A nanobody against a bacterial HIT domain-containing protein

The nanobody covers a surface of its target, a bacterial HIT domain-containing protein, that is made mostly of loops, with parts of helices and strands among them. Hydrophobic side chains lie there alongside acidic and basic ones. All structures and binding outcomes described here are computed predictions, and none is measured.

Target sequence: MSDHTNCVFCGIVRGDIPAIRVHEDAATLAFMDIRPASPGHTLVIPKIHAPDLLAISEADLCAVTIVAQRIARAVHQALAPDGIRIMQTNGAAAGQTVFHYHVHIIPMQDGQRVGTHGHEHAQPEQIKALAARIAAALKS

Starting nanobody: QLQLVESGGGLVQAGGSMRLSCAASRNSKYFEMGWHRQAPGKQRELVAKILGKYIDYADSVKGRFTISRDNTKNTVYLQMNSLKVEDTAVYYCAAKDPYTGEEYWGQGTQVTVSS

Predicted structure:
Amino acid sequence: MSDHTNCVFCGIVRGDIPAIRVHEDAATLAFMDIRPASPGHTLVIPKIHAPDLLAISEADLCAVTIVAQRIARAVHQALAPDGIRIMQTNGAAAGQTVFHYHVHIIPMQDGQRVGTHGHEHAQPEQIKALAARIAAALKS
Amino acid sequence: QLQLVESGGGLVQAGGSMRLSCAASRNSKYFEMGWHRQAPGKQRELVAKILGKYIDYADSVKGRFTISRDNTKNTVYLQMNSLKVEDTAVYYCAAKDPYTGEEYWGQGTQVTVSS
């Protein structure tokens, strides 16, 4: 497993940094955003470090994309949002703040403003409850 | 909003020990928590930080200071041993959102080390 000592998401993959996990397989990890743009905001990453879309391997890109679809379906079933935004940014100019390739899955409601992250840190208990609902929907 | 309140500062003789505490208003487990200090006439500098299993110290305090956290109390500690006059500063607790880089700061607590 390739990682970098300064990468927060590599730390999460290794279990060295806490995260609220939703799904894990051999190539990917999905976990909840801790300052969600909306309830249920989920991230999907490759386990092998790649900084952005330009660097990720085709195999990992495909694995992440398939898992992102599965998470989006689970979010749809569990949370019944009005829509789902899928977003991925490359470079600080595009709003990327963690340089480990990640796909955002953001449940949306009618009239909701588009953003990557919210203004306030959500309570971990609320995030864990949403994660459990999403995880249950993944298994059904 | 995340609020941070420092305590435990005061006057201590050189060679002595002191423990600072930082109480967070919310569960801080998912933040990078840290201590910074600002001596008179100097820039604020990192002293120690902790995120999950990762702990980092400034070279000037390695072996003398220990950062720790009690997640059940939402509290981060800085144990300061073998204090030197050069450690005199206002000590600030900080939290950093590791996903976005947003920072939250306490009001600071004065530590004065007398010779």

Residues are numbered sequentially along each chain, without an antibody scheme. At the start, the binder's CDR1 lies against target P18 to I20, I34, E120, H121 and P124, while CDR2 meets target D16 and I17. CDR3 reaches a hydrophobic patch around target F9 and the charged pair D33 and R35. Each mutant is made from the running best, initially the starting nanobody, and compared with it.

1. If L51→F and Y54→S are applied to the binder, binding is predicted to fall sharply. Both original residues rest on target I17, and binder Y54 also hydrogen-bonds to target D16. The mutant cannot be placed reliably on the target. Crowding at 51 and loss of the ring at 54 are both plausible causes, and neither mutation is kept.

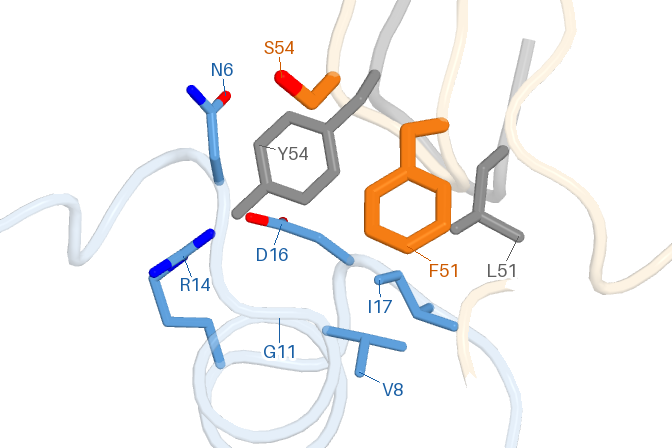
L51→F and Y54→S near target R14, D16 and I17, with old side chains in gray, new ones in orange and target residues in blue. The close-ups each come from a single predicted structure, whose polar contacts are dashed; the text counts only contacts that most of the models share.

2. The mutant with Y30→M and F31→L, modelled against the target, shows a large loss in affinity. Binder Y30 spreads across target P18, A19, I20, I34 and P124, while binder F31 leans on target H121. With both rings replaced, no dependable pose emerges. Aliphatic chains may fit this surface poorly, but the two effects cannot be separated.

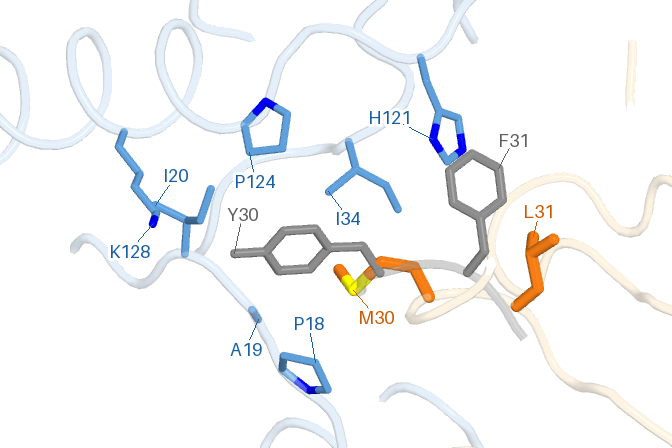
Y30→M and F31→L with target P18, I20, I34, H121 and P124.

3. Predicted affinity following Y30→W and Y99→M turns out far lower. Binder Y99 normally nestles among target F9, I12, F31, D33, I34 and L43, a largely hydrophobic pocket, and makes a backbone hydrogen bond to target T97. Two broadly packed tyrosines change together, and the mutant's placement is too uncertain to apportion blame. The starting nanobody remains the running best.

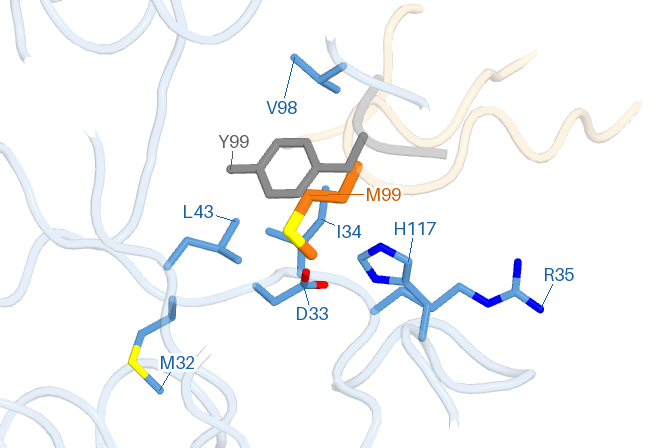
Y99→M, laid onto the earlier design's pose, with target D33, I34, L43 and V98.

4. If T100→R is made in CDR3, predicted binding goes up greatly. Threonine merely rests against target H117. Arginine keeps that contact, forms a salt bridge with target D33 and hydrogen-bonds to the backbone of target R35, gains that apparently outweigh the nearby positive charge of R35. Elsewhere, binder D97 pairs with target R35, and binder Y104 bonds to target H121. This mutant becomes the running best.

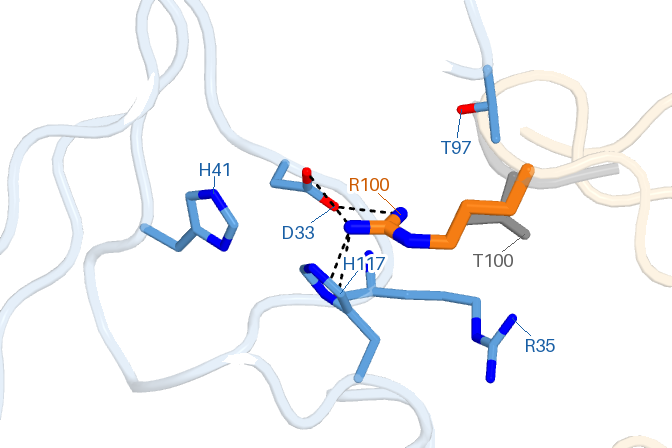
T100→R beside target D33, R35 and H117.

5. The mutant with Y54→M and R100→D shows essentially no change in computed affinity. Methionine stays on target I17 but gives up the tyrosine's hydrogen bonds to target R14 and D16. Aspartate bridges to target R35, whereas arginine bridges to D33, and binder K53 and E102 lose their salt bridges. Position 100 may be able to use either charged partner, although the mutations could offset each other. Neither is retained.

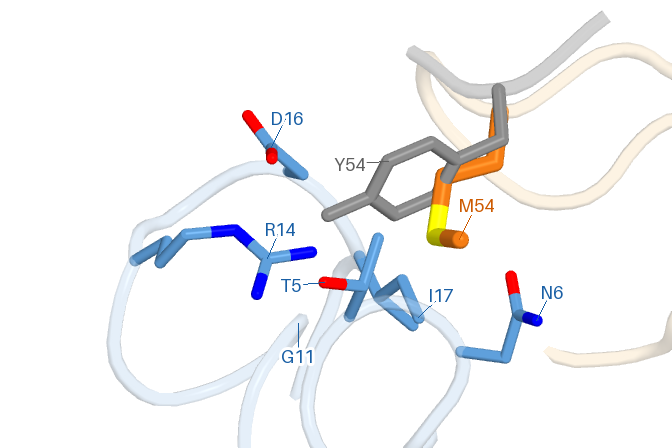
Y54→M near target R14, D16 and I17.

6. Modelled affinity following F31→Y in CDR1 turns out about the same. The phenylalanine lies against target H121, whereas the tyrosine only grazes target R35. The contact with H121 therefore seems to contribute little, and the running best stands.

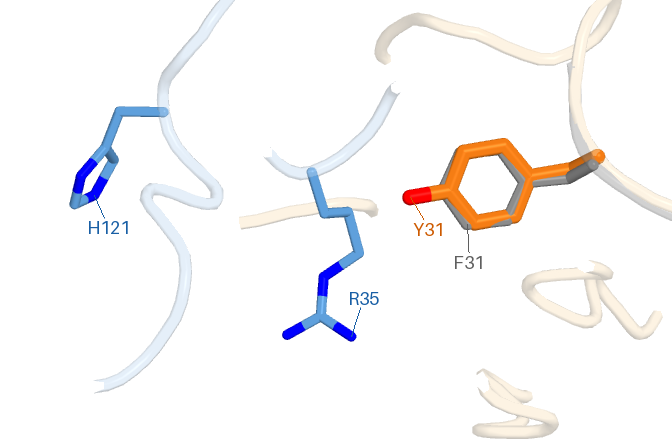
Binder F31→Y with target R35 and H121.

7. If Y99→F is applied, binding is expected to go down. Phenylalanine keeps the pocket contacts and the backbone hydrogen bond to target T97, and even reaches target V8. The hydroxyl appears to matter, but the contacts do not explain why. Tyrosine stays.

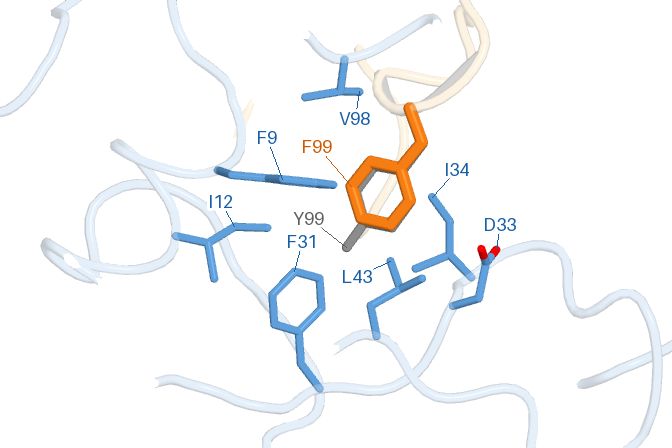
Y99→F among target F9, I12, F31, D33, I34 and L43.

8. The Y54→F mutant, modelled against the target, shows no appreciable change in affinity. This CDR2 ring still covers target D16 and I17, though its hydrogen bonds to R14 and D16 disappear. Those bonds may be worth little, as is common where water competes, or new contacts from binder F31 and Y104 to target R35 may compensate. The running best keeps Y54.

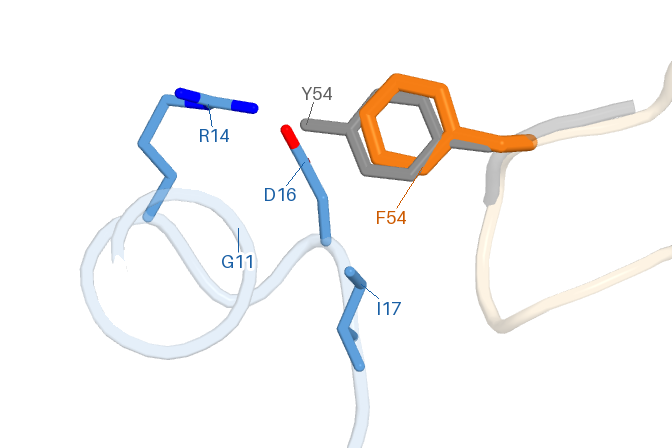
Y54→F with target G11, R14, D16 and I17.

9. Predicted affinity following R26→Y and R100→Y turns out higher. In CDR1, position 26 leaves target H121 to lie on Q123 and P124. Binder Y100 trades the salt bridge with target D33 for a hydrogen bond and packs along D33, R35 and H117, while binder D97 shifts from target R35 to H121. Either new ring could supply the gain, and both are carried forward.

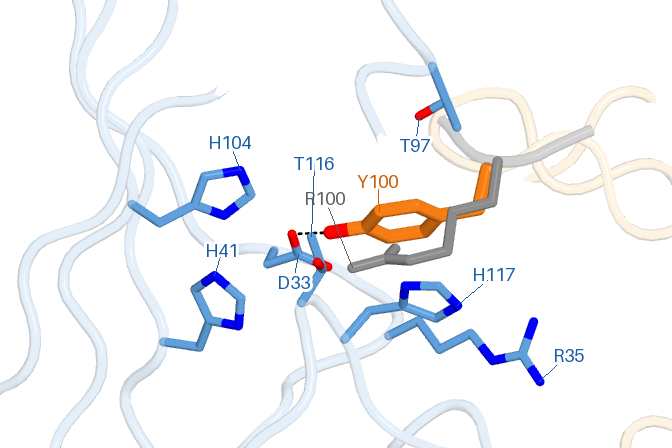
R100→Y beside target D33, R35 and H117.

10. If Y104→S is made in CDR3, predicted binding stays roughly flat. Tyrosine touches and hydrogen-bonds to target H121, whereas serine finds no lasting partner, and binder P98 also slips off target V8. These contacts seem dispensable here, but removing them brings no advantage, so Y104 remains.

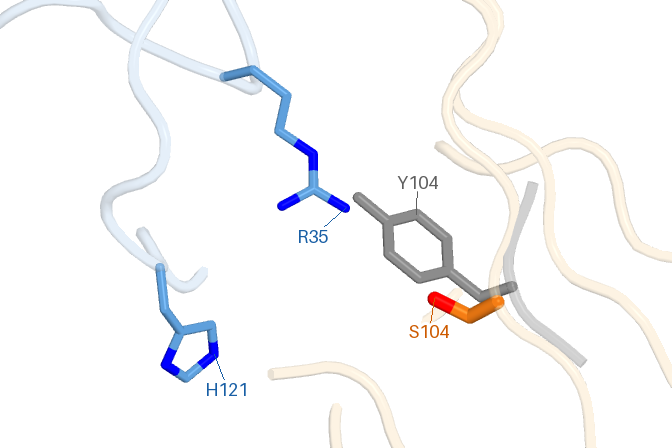
Y104→S with target R35 and H121.

11. The mutant with Y54→M and Y99→R shows a large loss in computed affinity. Binder M54 retains packing on target D16 and I17 without the hydrogen bonds. Binder R99 keeps the backbone bond but packs only against target F9 and V98. Because M54 is tolerated in mutant 5, the likelier cause is a charged, flexible chain at a hydrophobic pocket. The pair is discarded.

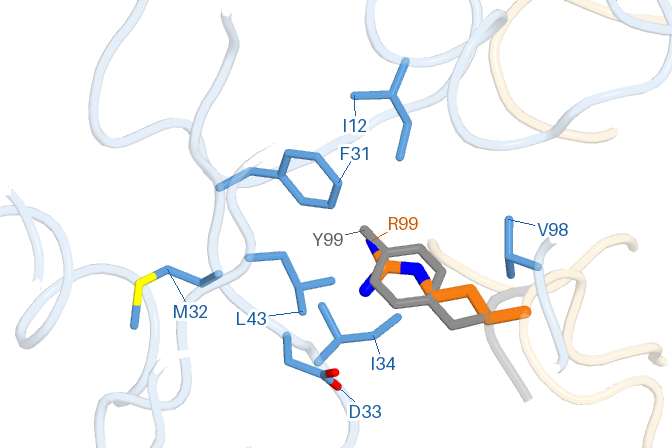
Y99→R with target I12, F31, I34, L43 and V98.

12. Modelled affinity following K29→E and Y100→R turns out higher. In CDR1, glutamate rests on target P18 just as lysine does, and its charge may better suit nearby target K128, though no salt bridge appears. Arginine restores the links to target D33 and the R35 backbone, and binder D97 returns from target H121 to R35. Neither mutation can take sole credit, and the pair enters the running best.

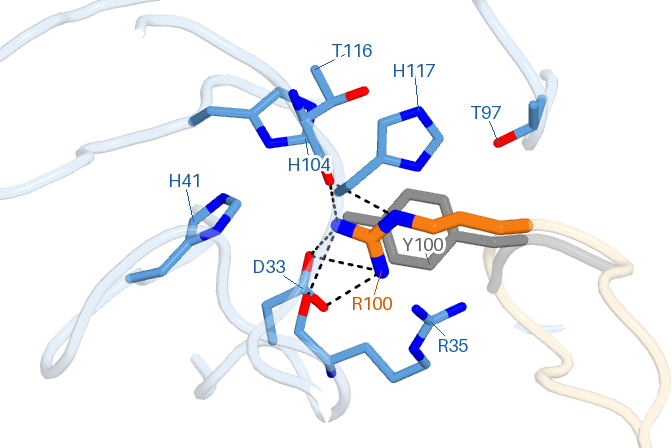
Y100→R near target D33, R35, H41 and H117.

13. If Y99→H is applied, binding is predicted to go down. Histidine touches target V8, F9 and I34 and keeps the backbone bond, but no longer reaches target I12, F31, D33 or L43. Binder Y26 also loses target P124. The smaller, more polar ring probably underfills the pocket, and it is not adopted.

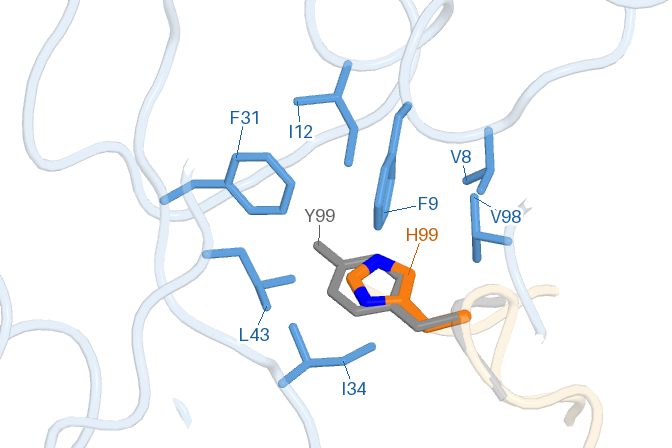
Y99→H among target V8, F9, I12, F31, I34 and L43.

14. The mutant with Y26→K and Y99→G, modelled against the target, shows a steep loss in affinity. It lacks both the ring that lies on target Q123 and P124 and the ring that fills the pocket, and its pose is too uncertain to read. An empty pocket and a looser CDR3 are plausible causes, although the lysine may contribute. The running best is unchanged.

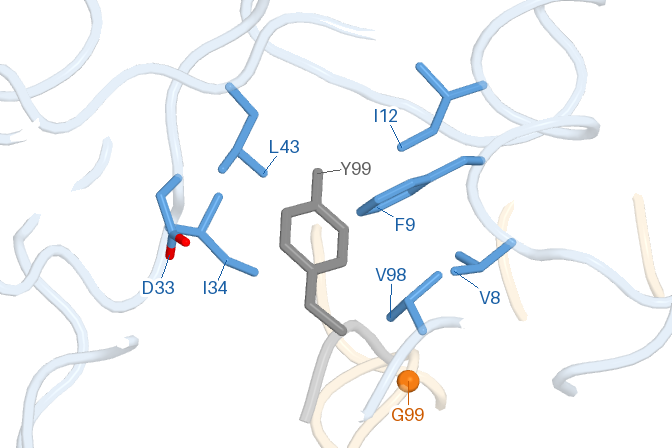
Y99→G with target F9, I12, I34 and L43.

15. Computed affinity following P98→S and Y99→F turns out lower. The binder's proline sits against target V8 and I34, whereas serine only brushes V8 and V98. Phenylalanine preserves the tyrosine's contacts. Since Y99→F is already unfavorable alone in mutant 7, the cost of losing proline is unclear. Both mutations are dropped.

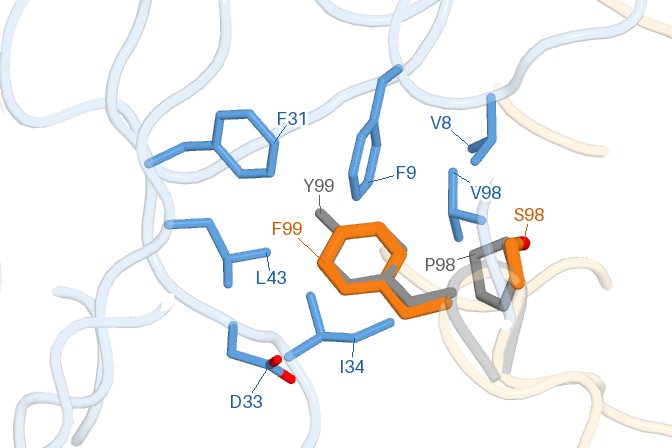
P98→S and Y99→F with target V8, F9, I34 and V98.

16. If Y26→D and Y99→A are applied, binding is expected to fall sharply. Aspartate replaces packing on target Q123 and P124 with a hydrogen bond to Q123. Alanine packs only against target F9, and binder Y30 and P98 lose some packing too. The backbone bond to target T97 survives, which suggests that it cannot make up for the missing rings. Neither mutation is kept.

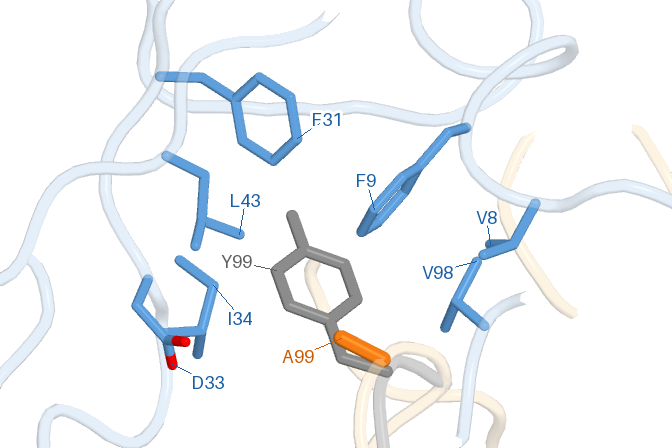
Y99→A with target F9, F31, I34 and L43.

17. The R100→S mutant shows a loss in predicted affinity. Serine gives up the salt bridge to target D33 and the hydrogen bond to the R35 backbone, and scarcely reaches target T97. Like the original threonine, it seems too short to engage the charged pair and has no charge to help. Arginine stays.

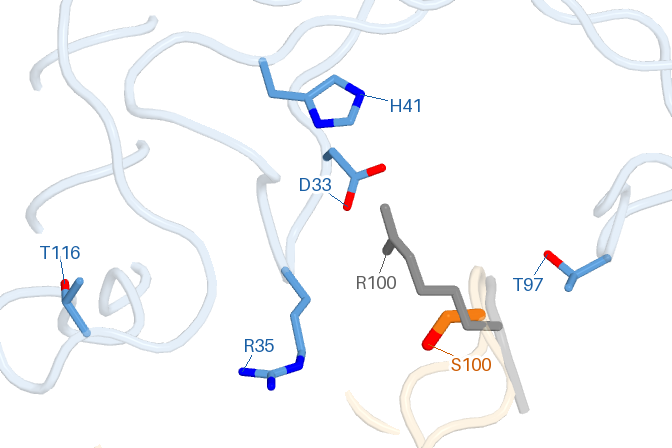
R100→S near target D33, R35 and T97.

18. Modelled affinity following Y30→A and Y99→F turns out far lower. Alanine holds on to target I34 but loses P18, A19, I20, P124 and K128, while phenylalanine still occupies the pocket. The drop exceeds that of Y99→F alone in an earlier background, which suggests a substantial role for binder Y30. The mutant is set aside.

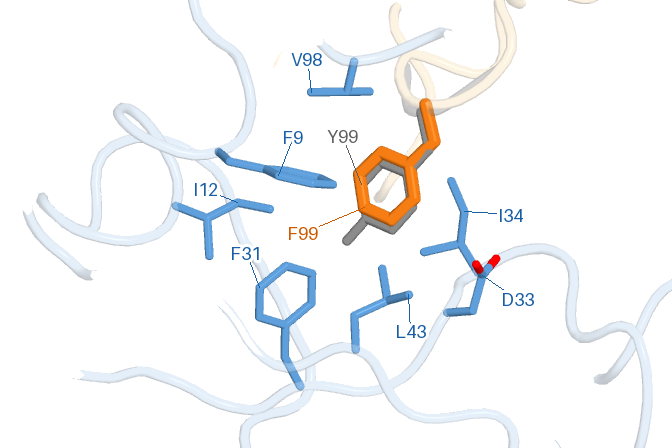
Y99→F with target F9, I12, F31, I34 and L43.

The best design overall is mutant 12, which carries R26→Y, K29→E and T100→R relative to the start. It is predicted to bind far better than the starting nanobody, and its interface is modelled with confidence.

Final nanobody: QLQLVESGGGLVQAGGSMRLSCAASYNSEYFEMGWHRQAPGKQRELVAKILGKYIDYADSVKGRFTISRDNTKNTVYLQMNSLKVEDTAVYYCAAKDPYRGEEYWGQGTQVTVSS

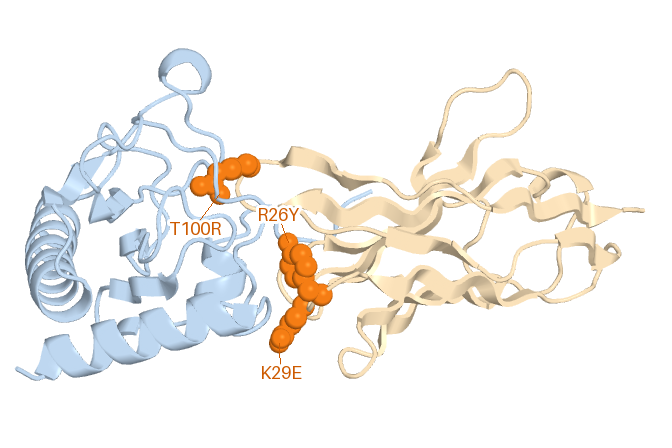
The whole final complex, with the target in pale blue, the binder in pale orange and side chains that differ from the start as orange spheres.

Against this target, the predictions favor a tyrosine at binder position 99, in the pocket lined by target F9, I12, F31, I34 and L43. Even phenylalanine and histidine fall short, and every mutant with a non-aromatic residue there fares far worse, though each also carries a second mutation. Binder Y30 appears to be another anchor, spanning target P18 to I20 and P124, with the caveat that it is never changed alone.

At binder position 100, the predictions favor a side chain that engages target D33 or R35. Arginine has the clearest support, tyrosine and aspartate are accommodated in paired mutants, and serine and threonine are best avoided. Acidic D97 and E102 on the binder complete this site by pairing with target R35. Binder Y26 and E29 accompany predicted gains, but their individual shares are unknown.

Binder positions 31, 54 and 104 tolerate the single substitutions tried, although a bulkier residue at 51 together with serine at 54 is strongly disfavored. Overall, the predictions favor keeping the tyrosines at 30 and 99 seated while CDR3 offers complementary partners to target D33 and R35.